# Substitutions in a minibinder against YoeB

The target was the putative mRNA interferase YoeB.

Target sequence: MSQKTKLQNKKAATENAQVSFTTIGWEDFEHWRASDTKIHAEICRLIGECMRTPFEGLGKPEPLKGDLSGYWSRRITKEHRFVYYFSAGMLTVIACRYHY

Starting binder sequence: EKLEAEEVSEEEFRKAVRDNPDVNVIMLLEKSGDRYAVLVDKEGVPVYAAYISKDNKMHFVKLKAKKKIDNKELFEQVIEIFEKIAAQ

Computed backbone of the complex, before any changes:
């Protein structure tokens, strides 16, 4: 591997979004990748939107209450929500299937 | 220094996620749509990685790490691992 390629790989790693998933969030995300590419693509779009503007924008973001206080929800479809946590520049996907 | 890896099946990767409630997945999402995912255990040690292209071509590896690796260094090495696999 050339020096230029290694430098480009390092630059790419620092310029791209890193996102954490709970086990449930990851299982939901992979479910959609295997079963419905349009829903999966919308979730990827929401991830990018959250990294740019965590509490405004696409999907009508709203804070959750009660035992879910601190989490946020964005709409994927009528039946499905993107539930996430964002703090200190870190996005964590809690769940992205079903409606809570 | 160099992270060793062994290519494994998608089934093995999915089982590792499903059977281990204390693990987390950290994903690097490139602007191209390519994705690199690393499964870390409860101590932060990387145990598996996945590459998923924008066209859903996939490769999975088991990682032979002994301790936590800084995320920037981790993803640099993971990208290099999958580039070597794709070059074969």
């Amino acid at each position: 591997m050339s020096q230029k390629t290694k430098l480009q790989n390092k630059k790419a790693a620092t310029e791209n979004a890193q996102v954490s998933f709970t086990t449930i969030g990851w299982e939901d995300f992979e479910h959609w990748r295997a079963s419905d590419t349009k829903i999966h693509a919308e979730i990827c779009r929401l991830i990018g939107e959250c990294m740019r503007t965590p509490f405004e924008g696409l999907g009508k973001p709203e804070p959750l209450k009660g035992d879910l206080s601190g989490y946020w929800s964005r709409r994927i479809t009528k039946e499905h929500r993107f539930v996430y946590y964002f703090s200190a520049g870190m996005l964590t996907v809690i769940a992205c299937r079903y409606h809570y | 220094e160099k992270l060793e890896a062994e290519e494994v099946s998608e089934e093995e990767f999915r089982k590792a996620v499903r059977d281990n409630p204390d693990v987390n997945v950290i994903m690097l999402l490139e602007k191209s749509g390519d994705r690199y995912a690393v499964l870390v255990d409860k101590e932060g040690v990387p145990v598996y990685a996945a590459y998923i292209s924008k066209d859903n071509k996939m490769h999975f590896v088991k990682l032979k790490a002994k301790k936590k690796i800084d995320n920037k260094e981790l993803f640099e090495q993971v990208i290099e691992i999958f580039e070597k696999i794709a070059a074969q």

All structures and binding outcomes described here were computed, and none was measured.

## p.Arg35Tyr

The substitution p.Arg35Tyr, in the binder's third strand, was predicted to be advantageous. Arginine had made a hydrogen bond to target His40. Tyrosine instead lay against target Phe29 and His40 and hydrogen-bonded to Glu30, suggesting that this site suited an aromatic ring with a polar tip.

The binder also shifted, bringing its Met27 and Leu29 against target Ile47 while giving up some contacts, including a backbone hydrogen bond to target Ala17. The gain may therefore have reflected the new seating as well as the ring. This variant became the parent, the best design so far and the basis for further substitutions.

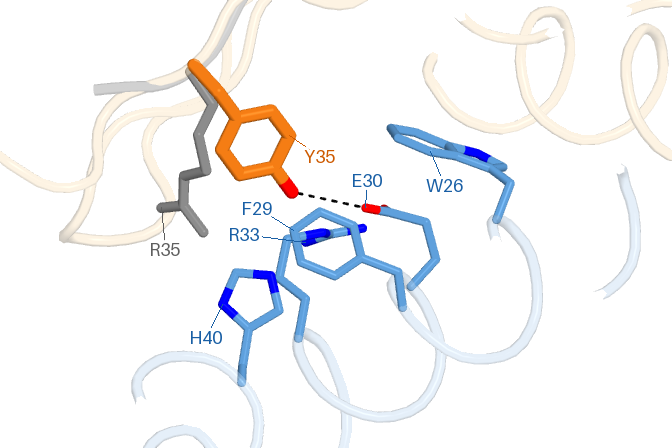
The p.Arg35Tyr site with target Trp26, Phe29, Glu30, Arg33 and His40, showing the old side chain in gray, the new one in orange and target residues in blue. Each close-up shows one of several predicted models, with close polar atoms joined by dashes; a bond that most other predictions lack is treated as absent in the text.

## p.Phe13Val

In the binder's first helix, p.Phe13Val was computed to be strongly unfavorable. Phenylalanine had rested against target Trp26, whereas valine made no lasting contact with the target. The small, branched side chain probably could not reach the indole ring, leaving a hydrophobic surface less well covered. Phe13 was retained.

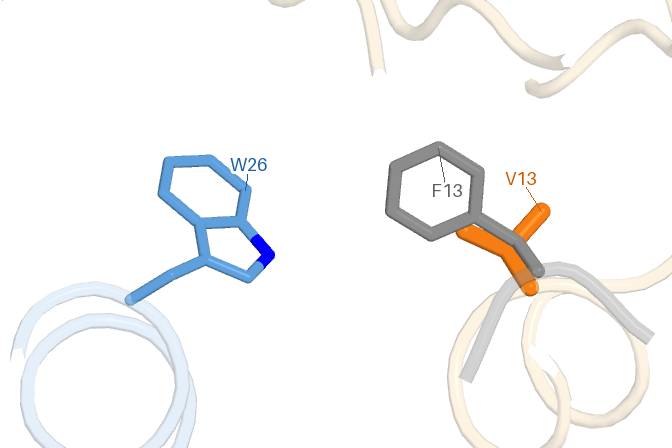
The p.Phe13Val site beside target Trp26.

## p.Leu29Tyr

The p.Leu29Tyr variant, altered in the binder's second strand, came out far behind the parent in the prediction. Leucine had touched both Cys44 and Ile47 of the target, but tyrosine kept only Cys44. Nearby, binder Met27 lost its contacts with target Val19 and Ile47. A rigid ring bearing a hydroxyl appeared to fit this nonpolar patch poorly and to disturb the neighboring packing, so leucine stayed.

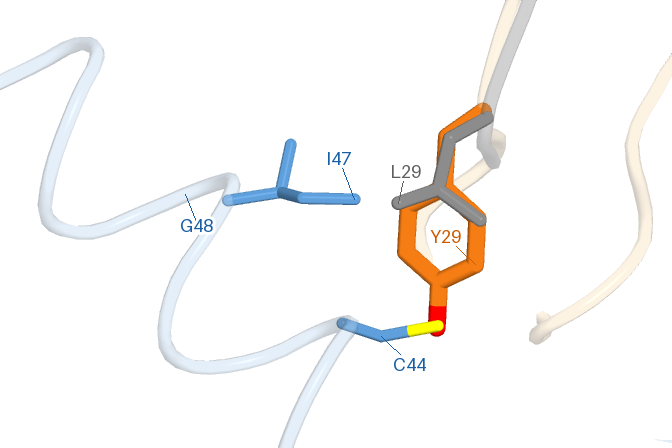
The p.Leu29Tyr site with target Cys44, Ile47 and Gly48.

## p.Met27Leu

Although chemically conservative, p.Met27Leu in the same strand was predicted to be severely damaging. Methionine had made a backbone hydrogen bond to target Val19 while its side chain lay among Val19, Phe21, Phe29 and Ile47. Leucine preserved the bond and the first two contacts, but exchanged target Phe29 and Ile47 for Trp26. Hydrophobicity alone seemed insufficient here: the longer, unbranched methionine probably reached parts of the pocket that leucine could not. The parent was kept.

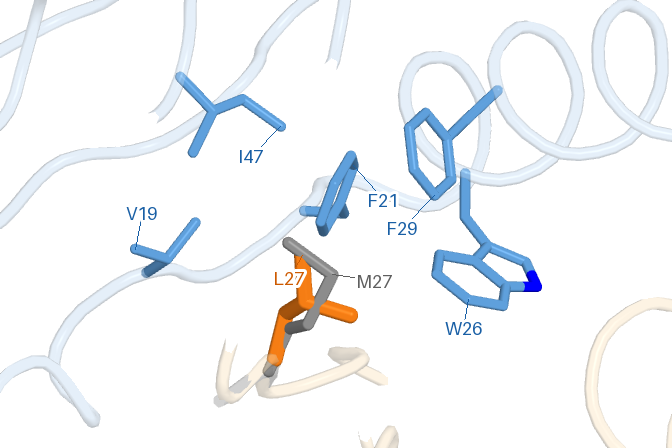
The p.Met27Leu site among target Val19, Phe21, Trp26, Phe29 and Ile47.

## p.Phe75Lys

Introducing p.Phe75Lys into the binder's second helix was computed to be unfavorable. Neither the parent's phenylalanine nor the lysine touched the target consistently, so direct contacts did not explain the result. Elsewhere, binder Leu29 lost target Cys44 and Ile47, and binder Ile26 lost target Ser20. Replacing a large hydrophobic residue with a charged one may have unsettled the support for the binding strand. The substitution was discarded.

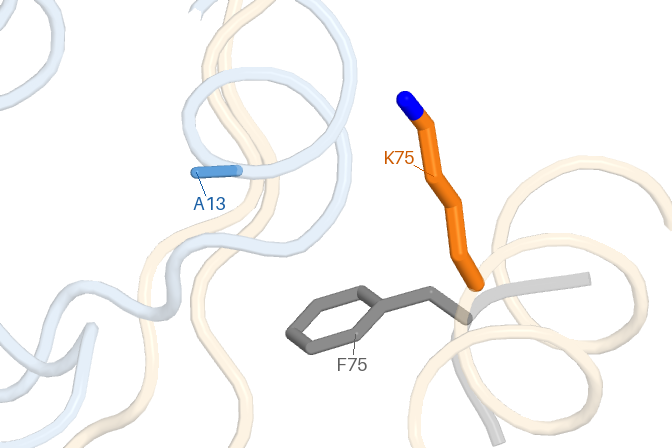
The p.Phe75Lys site near target Ala13.

## p.Tyr35Thr

With p.Tyr35Thr, the binder came out behind in the prediction. Threonine only grazed target Arg33, replacing neither the ring's contacts with target Phe29 and His40 nor its hydrogen bond to Glu30. Binder Met27 also drew away from target Val19 and Ile47. A hydroxyl on so short a side chain apparently could not stand in for tyrosine, which was retained.

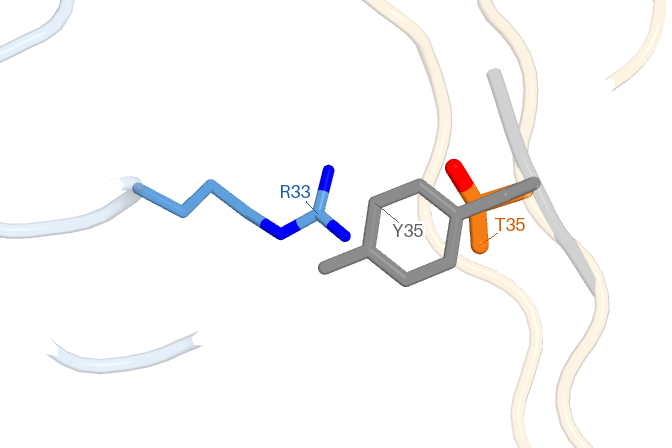
The p.Tyr35Thr site with target Arg33, with the old binder superimposed on the new pose.

## p.Met27Tyr

The p.Met27Tyr substitution was computed to be highly unfavorable. Tyrosine kept the backbone bond to target Val19 and touched the target's aromatic Phe21, Trp26 and Phe29, but lost the packing against Val19 and Ile47. The salt bridge from binder Glu10 to target Arg33 also disappeared, and new contacts elsewhere did not compensate. Both replacements for Met27 had thus lost target Ile47, suggesting that the pocket called for a slender, flexible chain. Methionine remained.

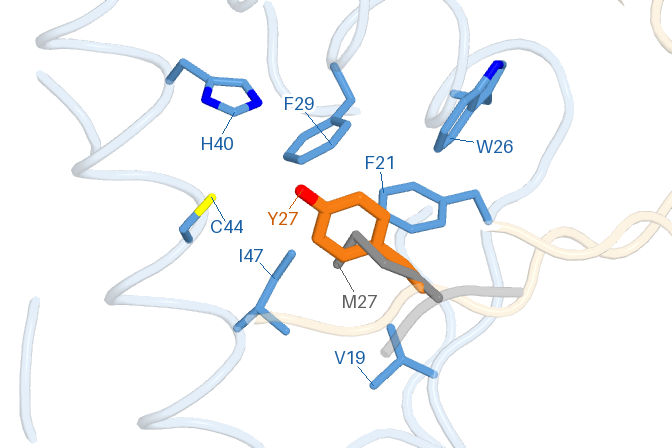
The p.Met27Tyr site with target Val19, Phe21, Trp26, Phe29, His40, Cys44 and Ile47.

## p.Asn71Gln

In the binder's second helix, p.Asn71Gln was predicted to be tolerated, with essentially no change. Asparagine had hydrogen-bonded to target Gln18, which the longer glutamine only brushed, while binder Tyr35 gained contact with target Trp26. The lost bond probably contributed little, as is common where water can satisfy the same polar groups. The substitution was not carried forward.

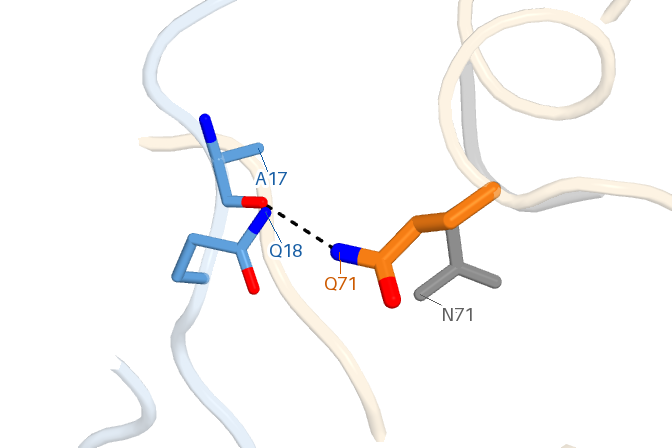
The p.Asn71Gln site beside target Ala17 and Gln18.

## p.Tyr35Val

The prediction placed p.Tyr35Val behind the parent. Valine maintained none of tyrosine's interactions with target Phe29, Glu30 and His40, and binder Met27 again lost target Ile47. Valine and threonine are similar in shape but differ in polarity, so their shared outcome pointed to inadequate reach and surface area as the likely cause. Tyr35 stayed in place.

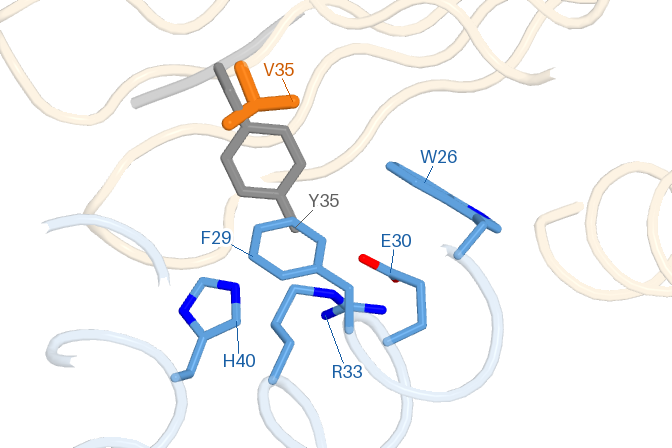
The p.Tyr35Val site with target Trp26, Phe29, Glu30, Arg33 and His40.

## p.Met58Glu

In the binder's fifth strand, p.Met58Glu was computed to be favorable. The parent's methionine had made only marginal contact with target Arg33, whereas glutamate formed a salt bridge with it. Binder Ile52 also settled against that arginine, and binder Tyr35 gained a hydrogen bond to target His40. Arginine offers both a charged tip and a nonpolar stem, and giving each a suitable partner plausibly accounted for the gain. The variant became the parent, carrying Tyr35 and Glu58.

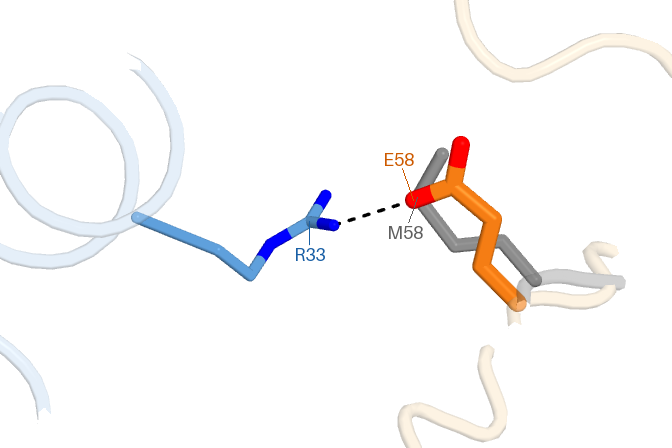
The p.Met58Glu site beside target Arg33.

## p.Val23Gly

The p.Val23Gly variant, altered in the loop before the binder's second strand, came out ahead in the prediction. Valine had made a backbone hydrogen bond to target Thr23, while glycine scarcely touched that residue, so the benefit probably arose nearby. Binder Val17 gained contacts with target Thr23 and Glu27, and binder Asn24 hydrogen-bonded to target Ser20, although binder Leu28 lost target Ala13. Glycine permits backbone angles that valine disfavors and may have let the neighboring segments fit more closely. Gly23 joined Tyr35 and Glu58 in the new parent.

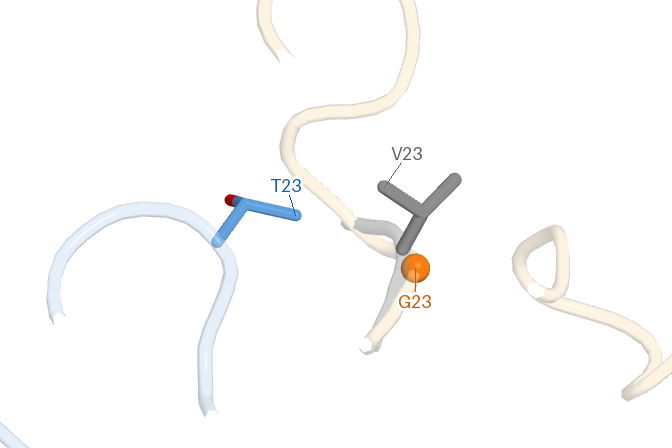
The p.Val23Gly site beside target Thr23.

## p.Arg14Lys

The prediction was essentially unchanged by p.Arg14Lys in the binder's first helix. Arginine had formed a salt bridge with target Glu30 and a hydrogen bond to its backbone, but also lay near the like charge of target Arg33. Lysine made no persistent target contact. Losing an attraction and a repulsion together may have left little net effect. The parent kept its arginine.

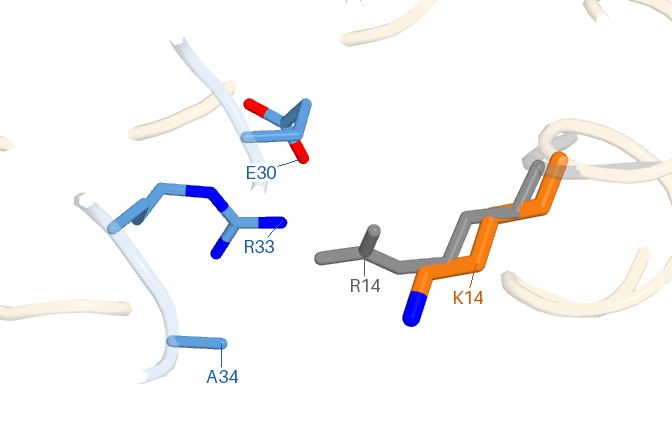
The p.Arg14Lys site with target Glu30, Arg33 and Ala34.

## p.Ala5Ser

In the binder's first strand, p.Ala5Ser was predicted to be neutral. Neither alanine nor serine engaged the target, so the added hydroxyl presumably had no partner across the interface. The parent was unchanged.

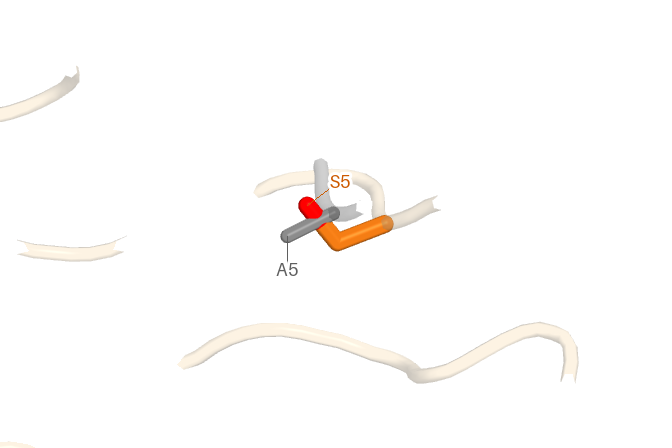
The p.Ala5Ser site, with no target residue close enough to be drawn.

## p.Glu1Met

At the binder's amino terminus, p.Glu1Met came out level with the parent in the prediction. Neither residue held a contact with the target, and although binder Leu28 regained target Ala13, no clear benefit followed. Charge at this position seemed unimportant, and the substitution was set aside.

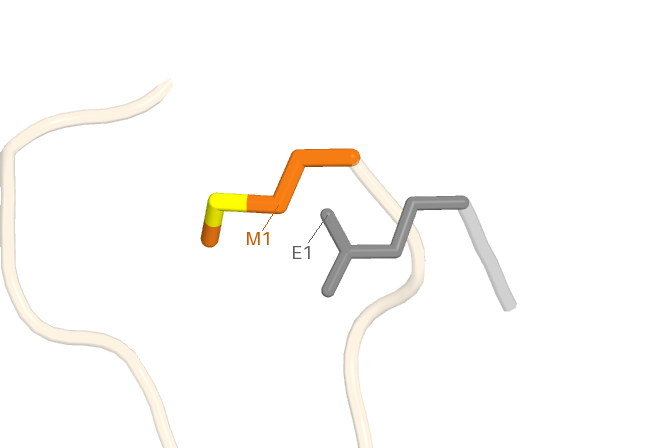
The p.Glu1Met site, with no target residue within drawing range.

## p.Lys72Glu

The charge reversal p.Lys72Glu, in the binder's second helix, was predicted to be tolerated without a clear gain. Lysine had leaned against target Thr14, whereas glutamate only skimmed target Ala13 and Thr14. Binder Asn71 meanwhile picked up a hydrogen bond to target Gln18. Neither residue at position 72 formed a salt bridge with the target, which may explain why the sign of the charge mattered little. Lysine was retained.

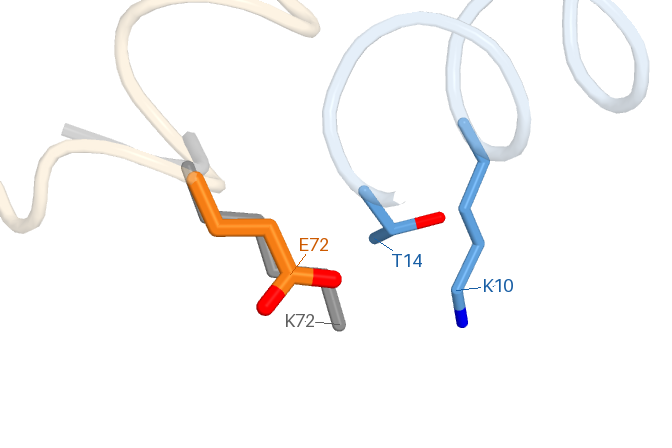
The p.Lys72Glu site with target Lys10 and Thr14.

## p.Asn20Arg

The loop substitution p.Asn20Arg made no appreciable difference to the computed outcome. Asparagine had made glancing contact with target Thr23, and arginine formed a backbone hydrogen bond to it. Binder Tyr35 gained a bond to target Glu30, and binder Met27 traded target Val19 and Ile47 for Trp26, which binder Phe13 no longer touched. Similar losses had accompanied unfavorable variants, so these contacts did not fully explain the neutral result. The substitution was not adopted.

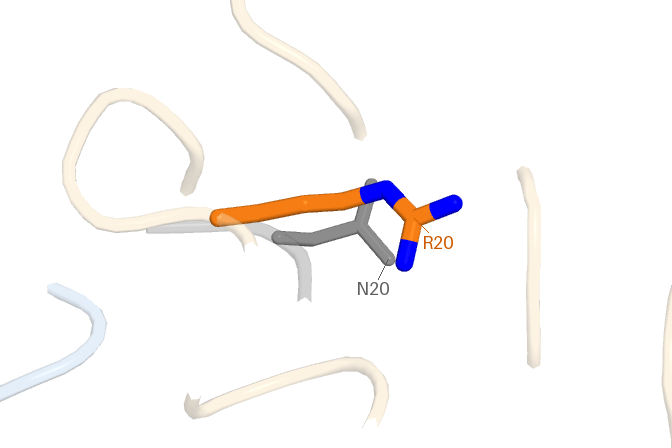
The p.Asn20Arg site, with no target residue near enough to be shown.

## The design carrying p.Val23Gly, p.Arg35Tyr and p.Met58Glu

The best design combined these three substitutions. It came out far ahead of the starting binder in the prediction, and its interface was modelled with confidence.

Final binder sequence: EKLEAEEVSEEEFRKAVRDNPDGNVIMLLEKSGDYYAVLVDKEGVPVYAAYISKDNKEHFVKLKAKKKIDNKELFEQVIEIFEKIAAQ

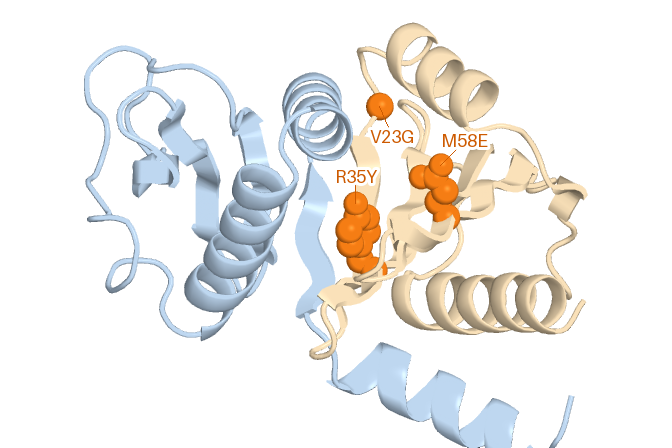
The whole final complex, with the target in pale blue, the binder in pale orange and the side chains that differ from the start as orange spheres.

## What the predictions favor against YoeB

The modelled interface was built on the binder's second strand, where Val25, Met27 and Leu29 made backbone hydrogen bonds to target Phe21, Val19 and Ala17, respectively. Along this strand, the predictions favored flexible methionine at binder position 27 and aliphatic leucine at 29, both reaching target Ile47. They also favored large aromatic side chains on the binder: Phe13 against target Trp26, and Tyr35 against target Trp26, Phe29 and His40.

Around that hydrophobic center, the predictions favored an acidic residue at binder position 58 to pair with target Arg33, and glycine in the loop at binder position 23. Binder positions 1, 5, 14, 20, 71 and 72 each accepted the one alternative tried. The changes to avoid, on this computed evidence, were small branched residues at binder positions 13 and 35, leucine or tyrosine at 27, tyrosine at 29, and lysine in place of Phe75, even though that residue had no lasting contact with the target.